Student: The target is an HTH cro/C1-type domain-containing protein from Acholeplasmataceae, possibly just one domain of it, and the binder is a nanobody.

Target sequence: MTILRLKEYRESLKISQRELANLLEITQAHYWKWEKGLSLPNAKQIVRLCEIFKCTPNDLFGFRGVHEVVGQMIDDAE

Starting nanobody: QVQLQESGGGLVQAGGSLRLSCAASGNTDNIVYMGWYRQAPGKERELVAGINALGIIRYADSVKGRFTISRDNAKNTVYLQMNSLKPEDTAVYYCAVTKILIGSPRVSEDYWGQGTQVTVSS

A model of the two together, with the target as the first chain:
């Protein structure tokens, strides 16, 4: 199971796995494993992905903000 | 190459509204980011609002709740709706676009508009 929105970002930019892997200076096969959730980028590679996609690590992981989650739980409890 | 055409600036009274537009044309492939920056005289250029390829939006704290960025992907156009304008919003507003450079050691390249003056009178 993948927790990274890599495929979404790549497809929105209409670039191939090979092209993105080249930007990251890794093999296409290595990048493919990230998209399939078979391995994860290290912290340095996550920073580089965020620079490329103009996002934060939370955006890359698809995390909702803690404030949003807590606010939603409060609303439900009322 | 990307060409940016800005519009919508001008003079407005405090409390008023303006809507800026920036149309990107030319080679618009691989645009990862579109946004607005501003620079007042004697100050550094600062981010106002930006939107990335997945529609994730960022605002400067000073404009949250007053400004809204949006994008029309079909027209490659980004908009900035500026409401409740204050004299401190007076600046030259610049449209910016970032493209990913495929097959280049440089990862990306930024393109800038010429800027449009926004003046908010008290």
């Amino acid at each position: 199971m993948t927790i990274l929105r890599l495929k979404e970002y790549r497809e929105s930019l209409k670039i191939s796995q090979r092209e993105l892997a080249n930007l990251l200076e890794i093999t296409q096969a290595h990048y493919w494993k990230w998209e399939k959730g078979l391995s994860l980028p290290n912290a340095k590679q996550i920073v580089r992905l965020c620079e490329i996609f103009k996002c934060t690590p939370n955006d890359l992981f698809g995390f909702r903000g803690v404030h949003e989650v807590v606010g939603q739980m409060i609303d439900d409890a009322e | 190459q990307v060409q940016l055409q800005e519009s919508g600036g001008g003079l407005v009274q405090a409390g008023g509204s303006l809507r800026l537009s920036c149309a990107a044309s030319g080679n618009t492939d691989n645009i990862v980011y579109m946004g607005w920056y501003r620079q007042a005289p004697g100050k550094e250029r600062e981010l106002v609002a930006g939107i990335n390829a997945l529609g994730i939006i960022r605002y400067a704290d000073s404009v949250k709740g007053r400004f809204t960025i949006s994008r029309d992907n079909a027209k490659n156009t980004v908009y900035l709706q500026m409401n409740s304008l204050k004299p401190e919003d007076t600046a030259v507003y610049y449209c910016a676009v970032t493209k990913i450079l495929i097959g280049s050691p440089r990862v990306s390249e930024d393109y800038w508009g010429q800027g449009t003056q926004v003046t908010v009178s008290s």

How does this design sit?

Tutor: Every structure and outcome here is a computational prediction, with no assay behind it. Numbering is sequential along each chain, with no antibody scheme. The binder's CDR1 lies against target L13, F53 and K54. Its CDR2 reaches target E8, Y9, L13, K54, T56 and D59, and its CDR3 covers target I15, E19, I52 and K54.

Student: The first trial is V32I, in CDR1, where the valine rests on target L13, F53 and K54. Would you keep it or drop it?

Tutor: Predicted binding hardly shifts, so the start remains the running best. Isoleucine holds target L13 and F53 but leaves K54. Binder I100 picks up target L13, while binder A53 loses it and binder R58 loses its bonds to target T56 and D59. Gains and losses may cancel.

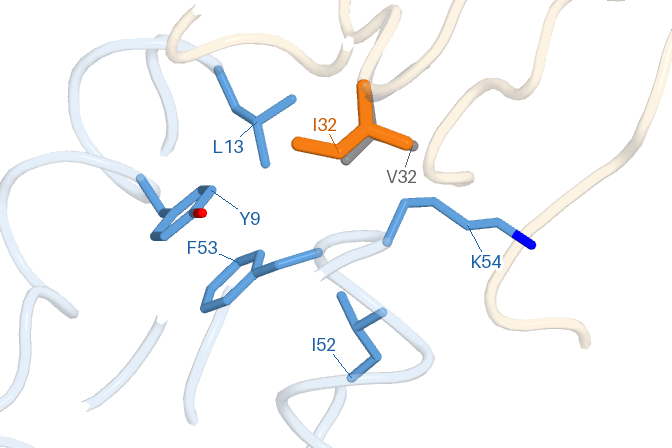
V32I beside target Y9, L13, I52, F53 and K54, with the old side chain gray, the new one orange and the target's residues blue. Here and below, any dashes link polar atoms that lie close in one sampled model; the text counts only contacts that most of the models share.

Student: V32Y replaces that same valine. I only have budget for predicted improvements. Does it qualify?

Tutor: It doesn't; predicted binding goes down. The variant has no pose to trust, so I can only infer that the ring is too bulky for this spot.

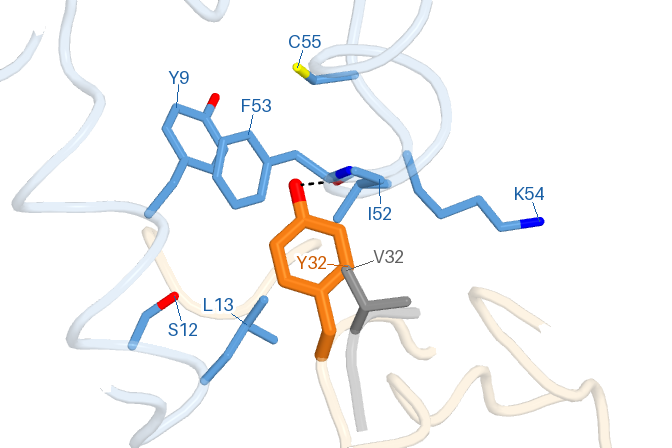
V32Y with target Y9, S12, L13, I52, F53, K54 and C55.

Student: A53I changes a CDR2 alanine that touches target L13. Does predicted binding go up, down or stay flat?

Tutor: Up, and this becomes the running best. The isoleucine spans target Y9, S12 and L13, along one face of a helix. It probably buries hydrophobic surface that alanine is too short to cover.

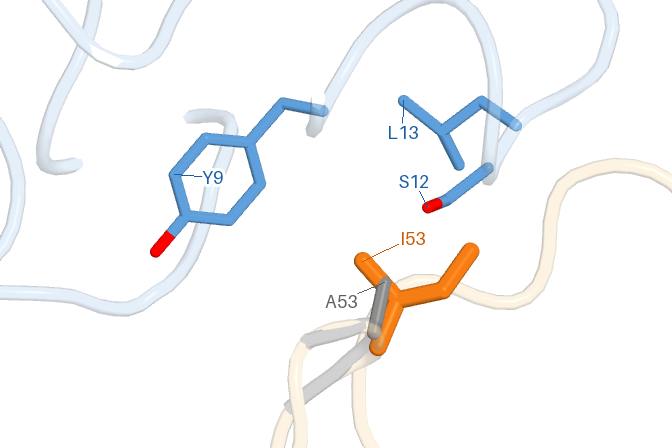
A53I with target Y9, S12 and L13.

Student: The binder's Y33, in CDR1, leans on target K54. True or false: Y33F is predicted to weaken binding.

Tutor: False; it barely shifts, and the running best stands. Phenylalanine meets the same lysine, suggesting the hydroxyl adds little. Binder R58 also loses its salt bridge to target D59, at no evident cost.

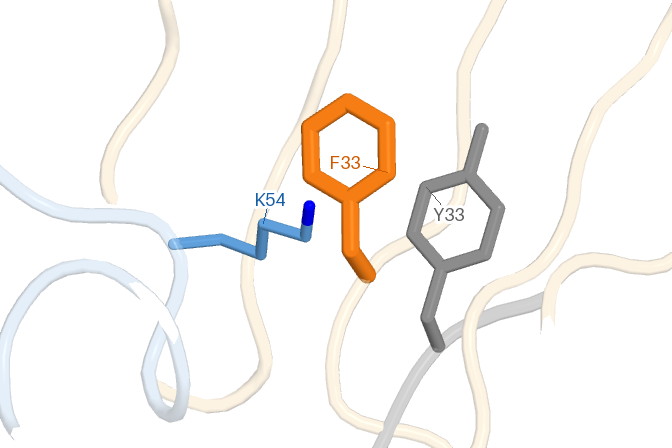
Y33F with target K54.

Student: Now V32I returns, on top of A53I, where the valine touches target L13 and F53. Is it a weaker or stronger partner?

Tutor: Stronger, by prediction, making it the running best. Isoleucine touches the same residues, and binder I100 slips off target I52, so the contacts don't explain the gain. Perhaps the extra carbon fits better with binder I53 present. An edit can fare differently once its surroundings change.

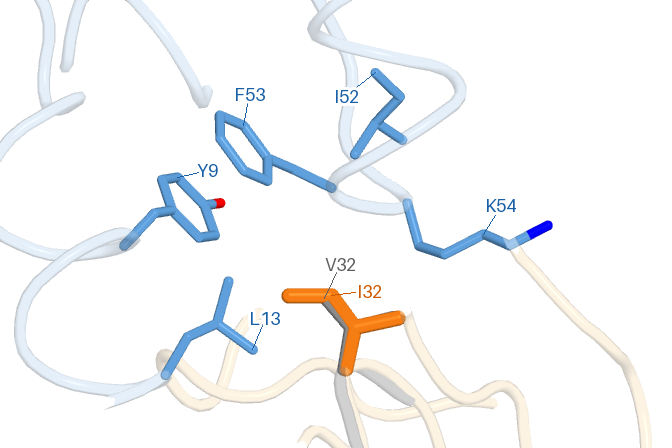
V32I in the A53I design, with target Y9, L13, I52, F53 and K54.

Student: L54M swaps a CDR2 leucine lying against target E8 and Y9. Keep or drop?

Tutor: Drop it; modelled binding suffers. Methionine reaches the same residues, so the contacts offer no reason. Possibly its more flexible chain costs more to hold still against the helix.

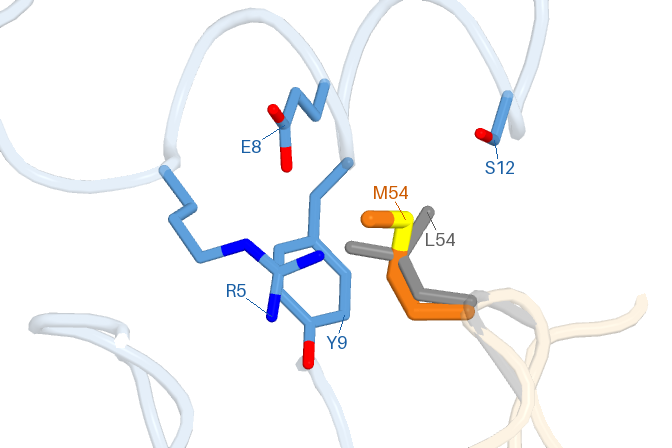
L54M with target R5, E8, Y9 and S12.

Student: Next is N30Q+R58K. The binder's N30, in CDR1, only grazes target L13 and I15, and its R58, in CDR2, grazes target T56. Does the pair earn a place in my budget?

Tutor: It does; predicted binding rises, and both edits enter the running best. Binder Q30 hydrogen-bonds to the backbone of target L13 and settles against L13 and I15. Binder K58 makes no lasting contact, and binder I32 now reaches target Y9. Glutamine's longer reach is a plausible cause, but neither edit is tested alone.

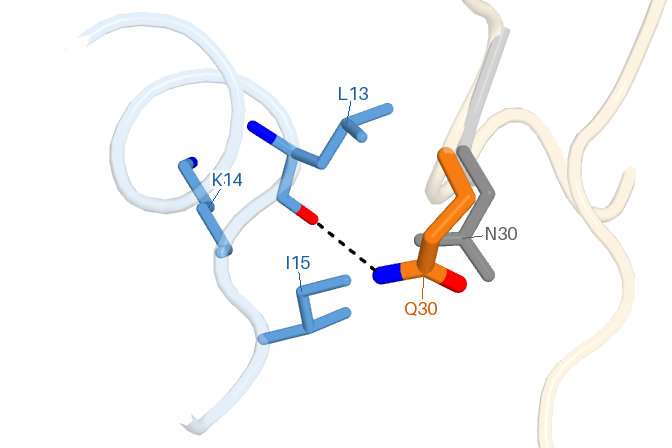
N30Q with target L13, K14 and I15.

Student: P105R changes a CDR3 proline with no stable hold on the target. Up, down or flat?

Tutor: Flat, in the prediction, so the proline stays. Arginine finds no partner either, which probably explains why the added charge makes so little difference.

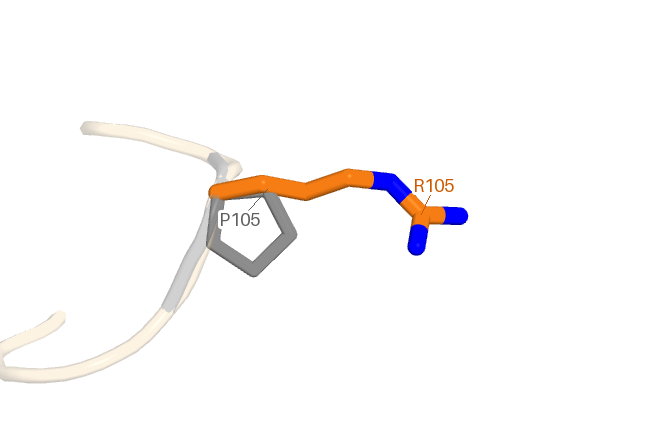
P105R, with no target residue close enough to draw.

Student: The binder's N52, in CDR2, hydrogen-bonds to target Y9 and the backbone of target F53 and K54. True or false: N52M makes a weaker binder.

Tutor: True; it is predicted to be far weaker, with no reliable pose. Asparagine's compact amide can both donate and accept hydrogen bonds. Methionine cannot stand in for it, and likely leaves those target groups without partners.

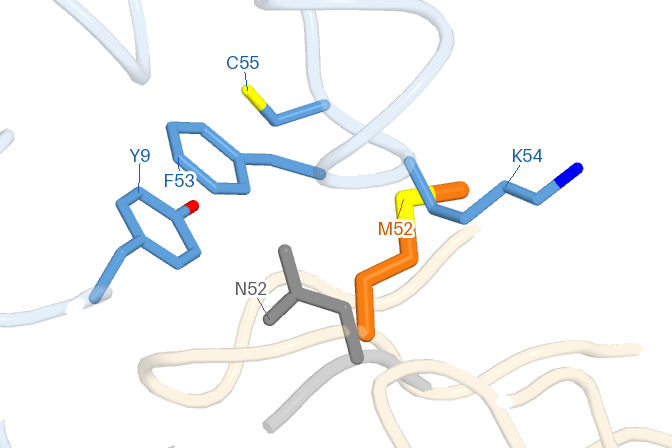
N52M laid onto the earlier design's pose, with target Y9, F53, K54 and C55.

Student: I31A trims a CDR1 isoleucine that just brushes target L13. Weaker or stronger?

Tutor: Apparently neither, as computed, so it isn't carried forward. Alanine brushes the same leucine. Binder D29 gains a salt bridge to target K14 and binder Q30 bonds to that lysine's backbone, while binder T98 leaves target K54. The isoleucine side chain seems to contribute little directly.

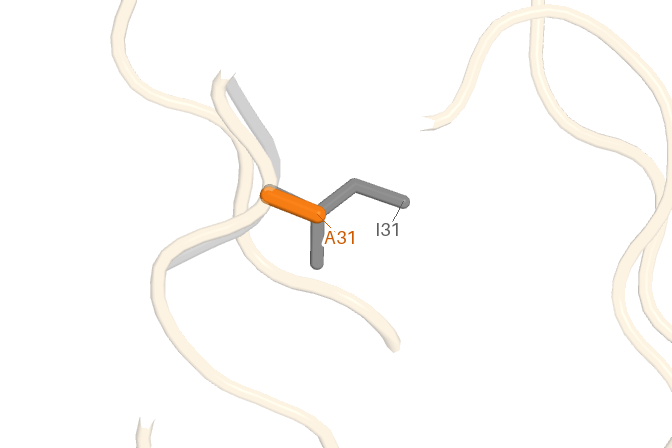
I31A, with no target residue near enough to show.

Student: G103A adds a methyl to a CDR3 glycine that makes no consistent target contact. Would you keep it?

Tutor: It could go either way; predicted binding is about level, and the glycine stays. Alanine doesn't engage the target either. Binder I100 loses a contact with target L23, seemingly without much penalty.

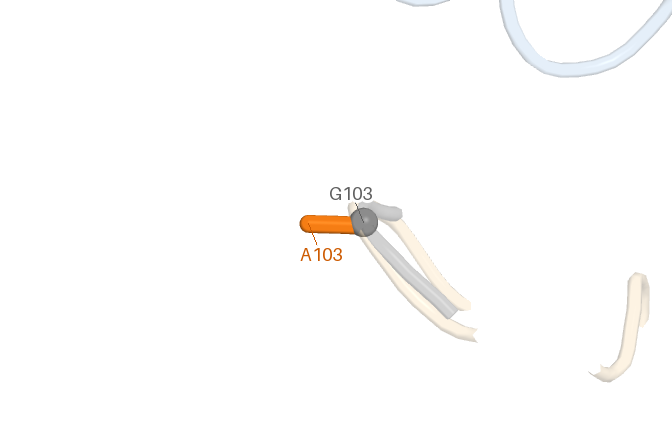
G103A, with no target residue within drawing range.

Student: I31Y+I32M changes CDR1 neighbours. Binder I31 skims target L13, and binder I32 sits against target Y9, L13 and F53. Is this worth my budget?

Tutor: No; predicted binding falls sharply. Binder Y31 finds no firm contact, while M32 keeps isoleucine's partners and adds target K54. Binder Q30 loses its backbone bond to target L13 and its contact with I15. The pair may disturb CDR1, though I can't divide the blame.

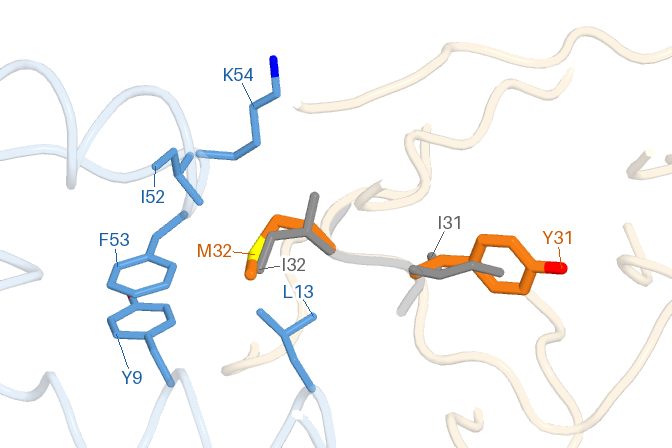
I31Y+I32M with target Y9, L13, I52, F53 and K54.

Student: In N52D+I102V, the binder's asparagine starts with its bonds to target Y9 and the F53 and K54 backbone. Its I102, in CDR3, rests on target I15 and E19. Up, down or flat?

Tutor: Far down, by prediction. Binder D52 keeps the bond to target Y9, loses the backbone bonds and puts a negative charge near target D59. Binder V102 retains isoleucine's partners. Binder I100 and V107 leave target L23, while I100 gains target I52 and binder K58 forms a salt bridge with target D59. I suspect the aspartate, which repels like charge and cannot donate to backbone carbonyls, but the valine could contribute.

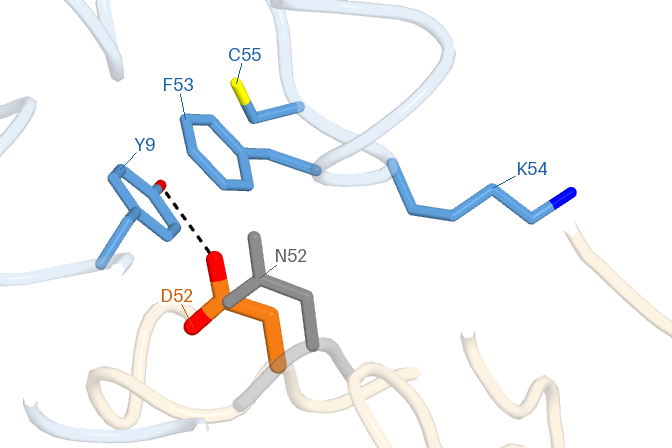
N52D with target Y9, F53, K54 and C55.

Student: I32L+I53W replaces binder I32, on target Y9, L13 and F53, and binder I53, on target Y9, S12 and L13. True or false: predicted binding weakens.

Tutor: True, and the binder adopts a different pose. Its L32 meets target S12, L13 and K54. Its W53 lies against target I52 and K54 and hydrogen-bonds to the I52 backbone. Neither touches target Y9 any longer. Tryptophan's bulk or leucine's different branching could spoil the earlier fit.

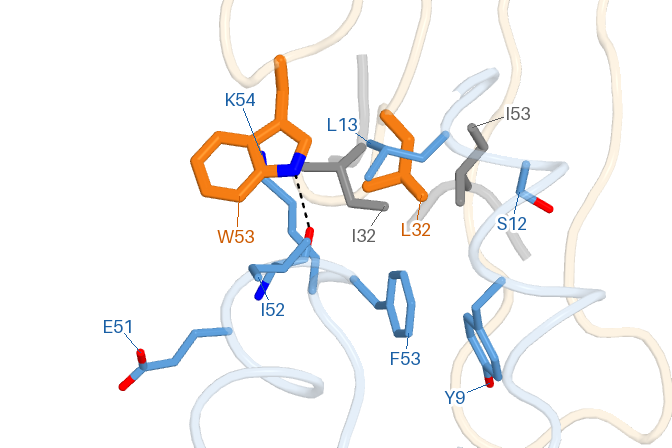
I32L+I53W with target Y9, S12, L13, E51, I52, F53 and K54.

Student: I102R puts a positive charge where the binder's isoleucine touches target I15 and E19. Weaker or stronger?

Tutor: Much weaker, the prediction suggests. Arginine touches target E19 without forming a salt bridge, and loses I15. The pose shifts, and binder I100 and V107 come off target L23. Despite the nearby glutamate, this site seems to prefer a hydrophobic side chain.

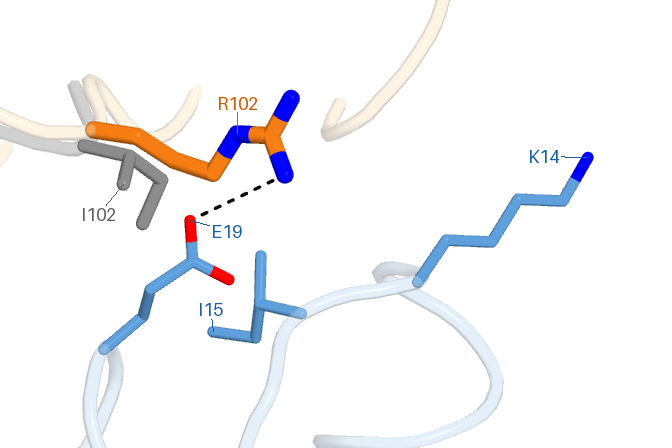
I102R with target K14, I15 and E19.

Student: I32Y replaces the binder isoleucine nestled against target Y9, L13 and F53. Keep or drop?

Tutor: Drop it; predicted binding suffers badly. Tyrosine touches target Y9, S12 and L13 and hydrogen-bonds to the F53 backbone, but the pose moves. Binder Y33 leaves target K54, and binder N52 loses its backbone bonds. As with V32Y, the ring is probably too large, and its new bond doesn't make up for displaced neighbours.

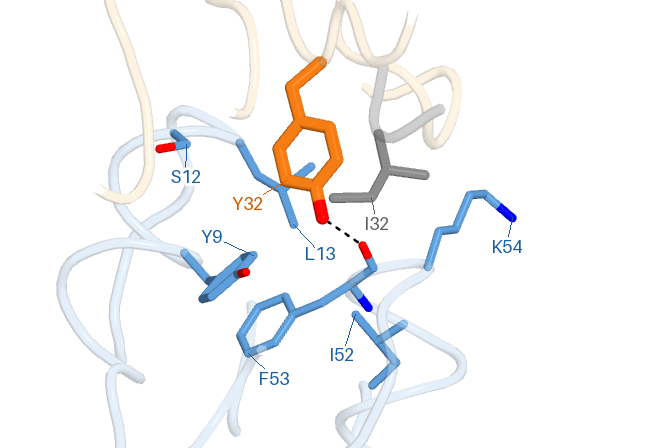
I32Y with target Y9, S12, L13, I52, F53 and K54.

Student: Which design comes out best overall?

Tutor: The one carrying N30Q+V32I+A53I+R58K. It is predicted to bind far better than the start, though confidence in its interface is only moderate.

Final sequence: QVQLQESGGGLVQAGGSLRLSCAASGNTDQIIYMGWYRQAPGKERELVAGINILGIIKYADSVKGRFTISRDNAKNTVYLQMNSLKPEDTAVYYCAVTKILIGSPRVSEDYWGQGTQVTVSS

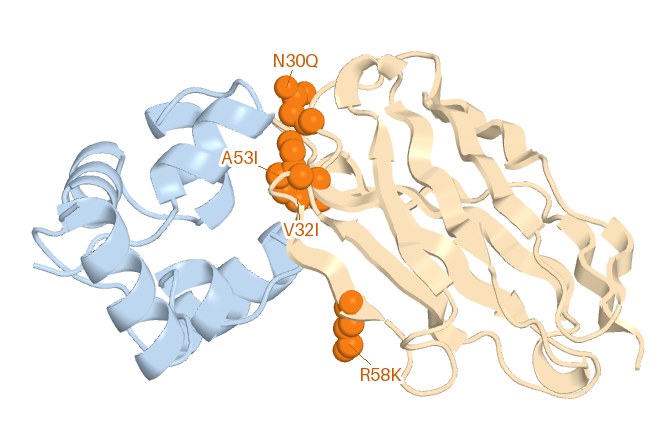
The whole final complex, with the target pale blue, the binder pale orange and side chains that differ from the start as orange spheres.

Student: So what does this target want from a binder?

Tutor: The predictions favor hydrophobic cover over target Y9, L13 and F53, supplied by isoleucines at binder 32 and 53, with leucine preferred to methionine at binder 54. They favor asparagine at binder 52, bonding to target Y9 and the F53 and K54 backbone. Isoleucine at binder 102 suits target I15, and either tyrosine or phenylalanine at binder 33 serves against target K54. Glutamine at binder 30 looks useful, though it arrives together with R58K.

Binder 31, 103 and 105 tolerate the single edits tried but gain nothing. The predictions argue against tyrosine at binder 32, methionine at 52 and arginine at 102. Less certainly, since they come from paired edits, they also warn against aspartate at binder 52 and tryptophan at 53.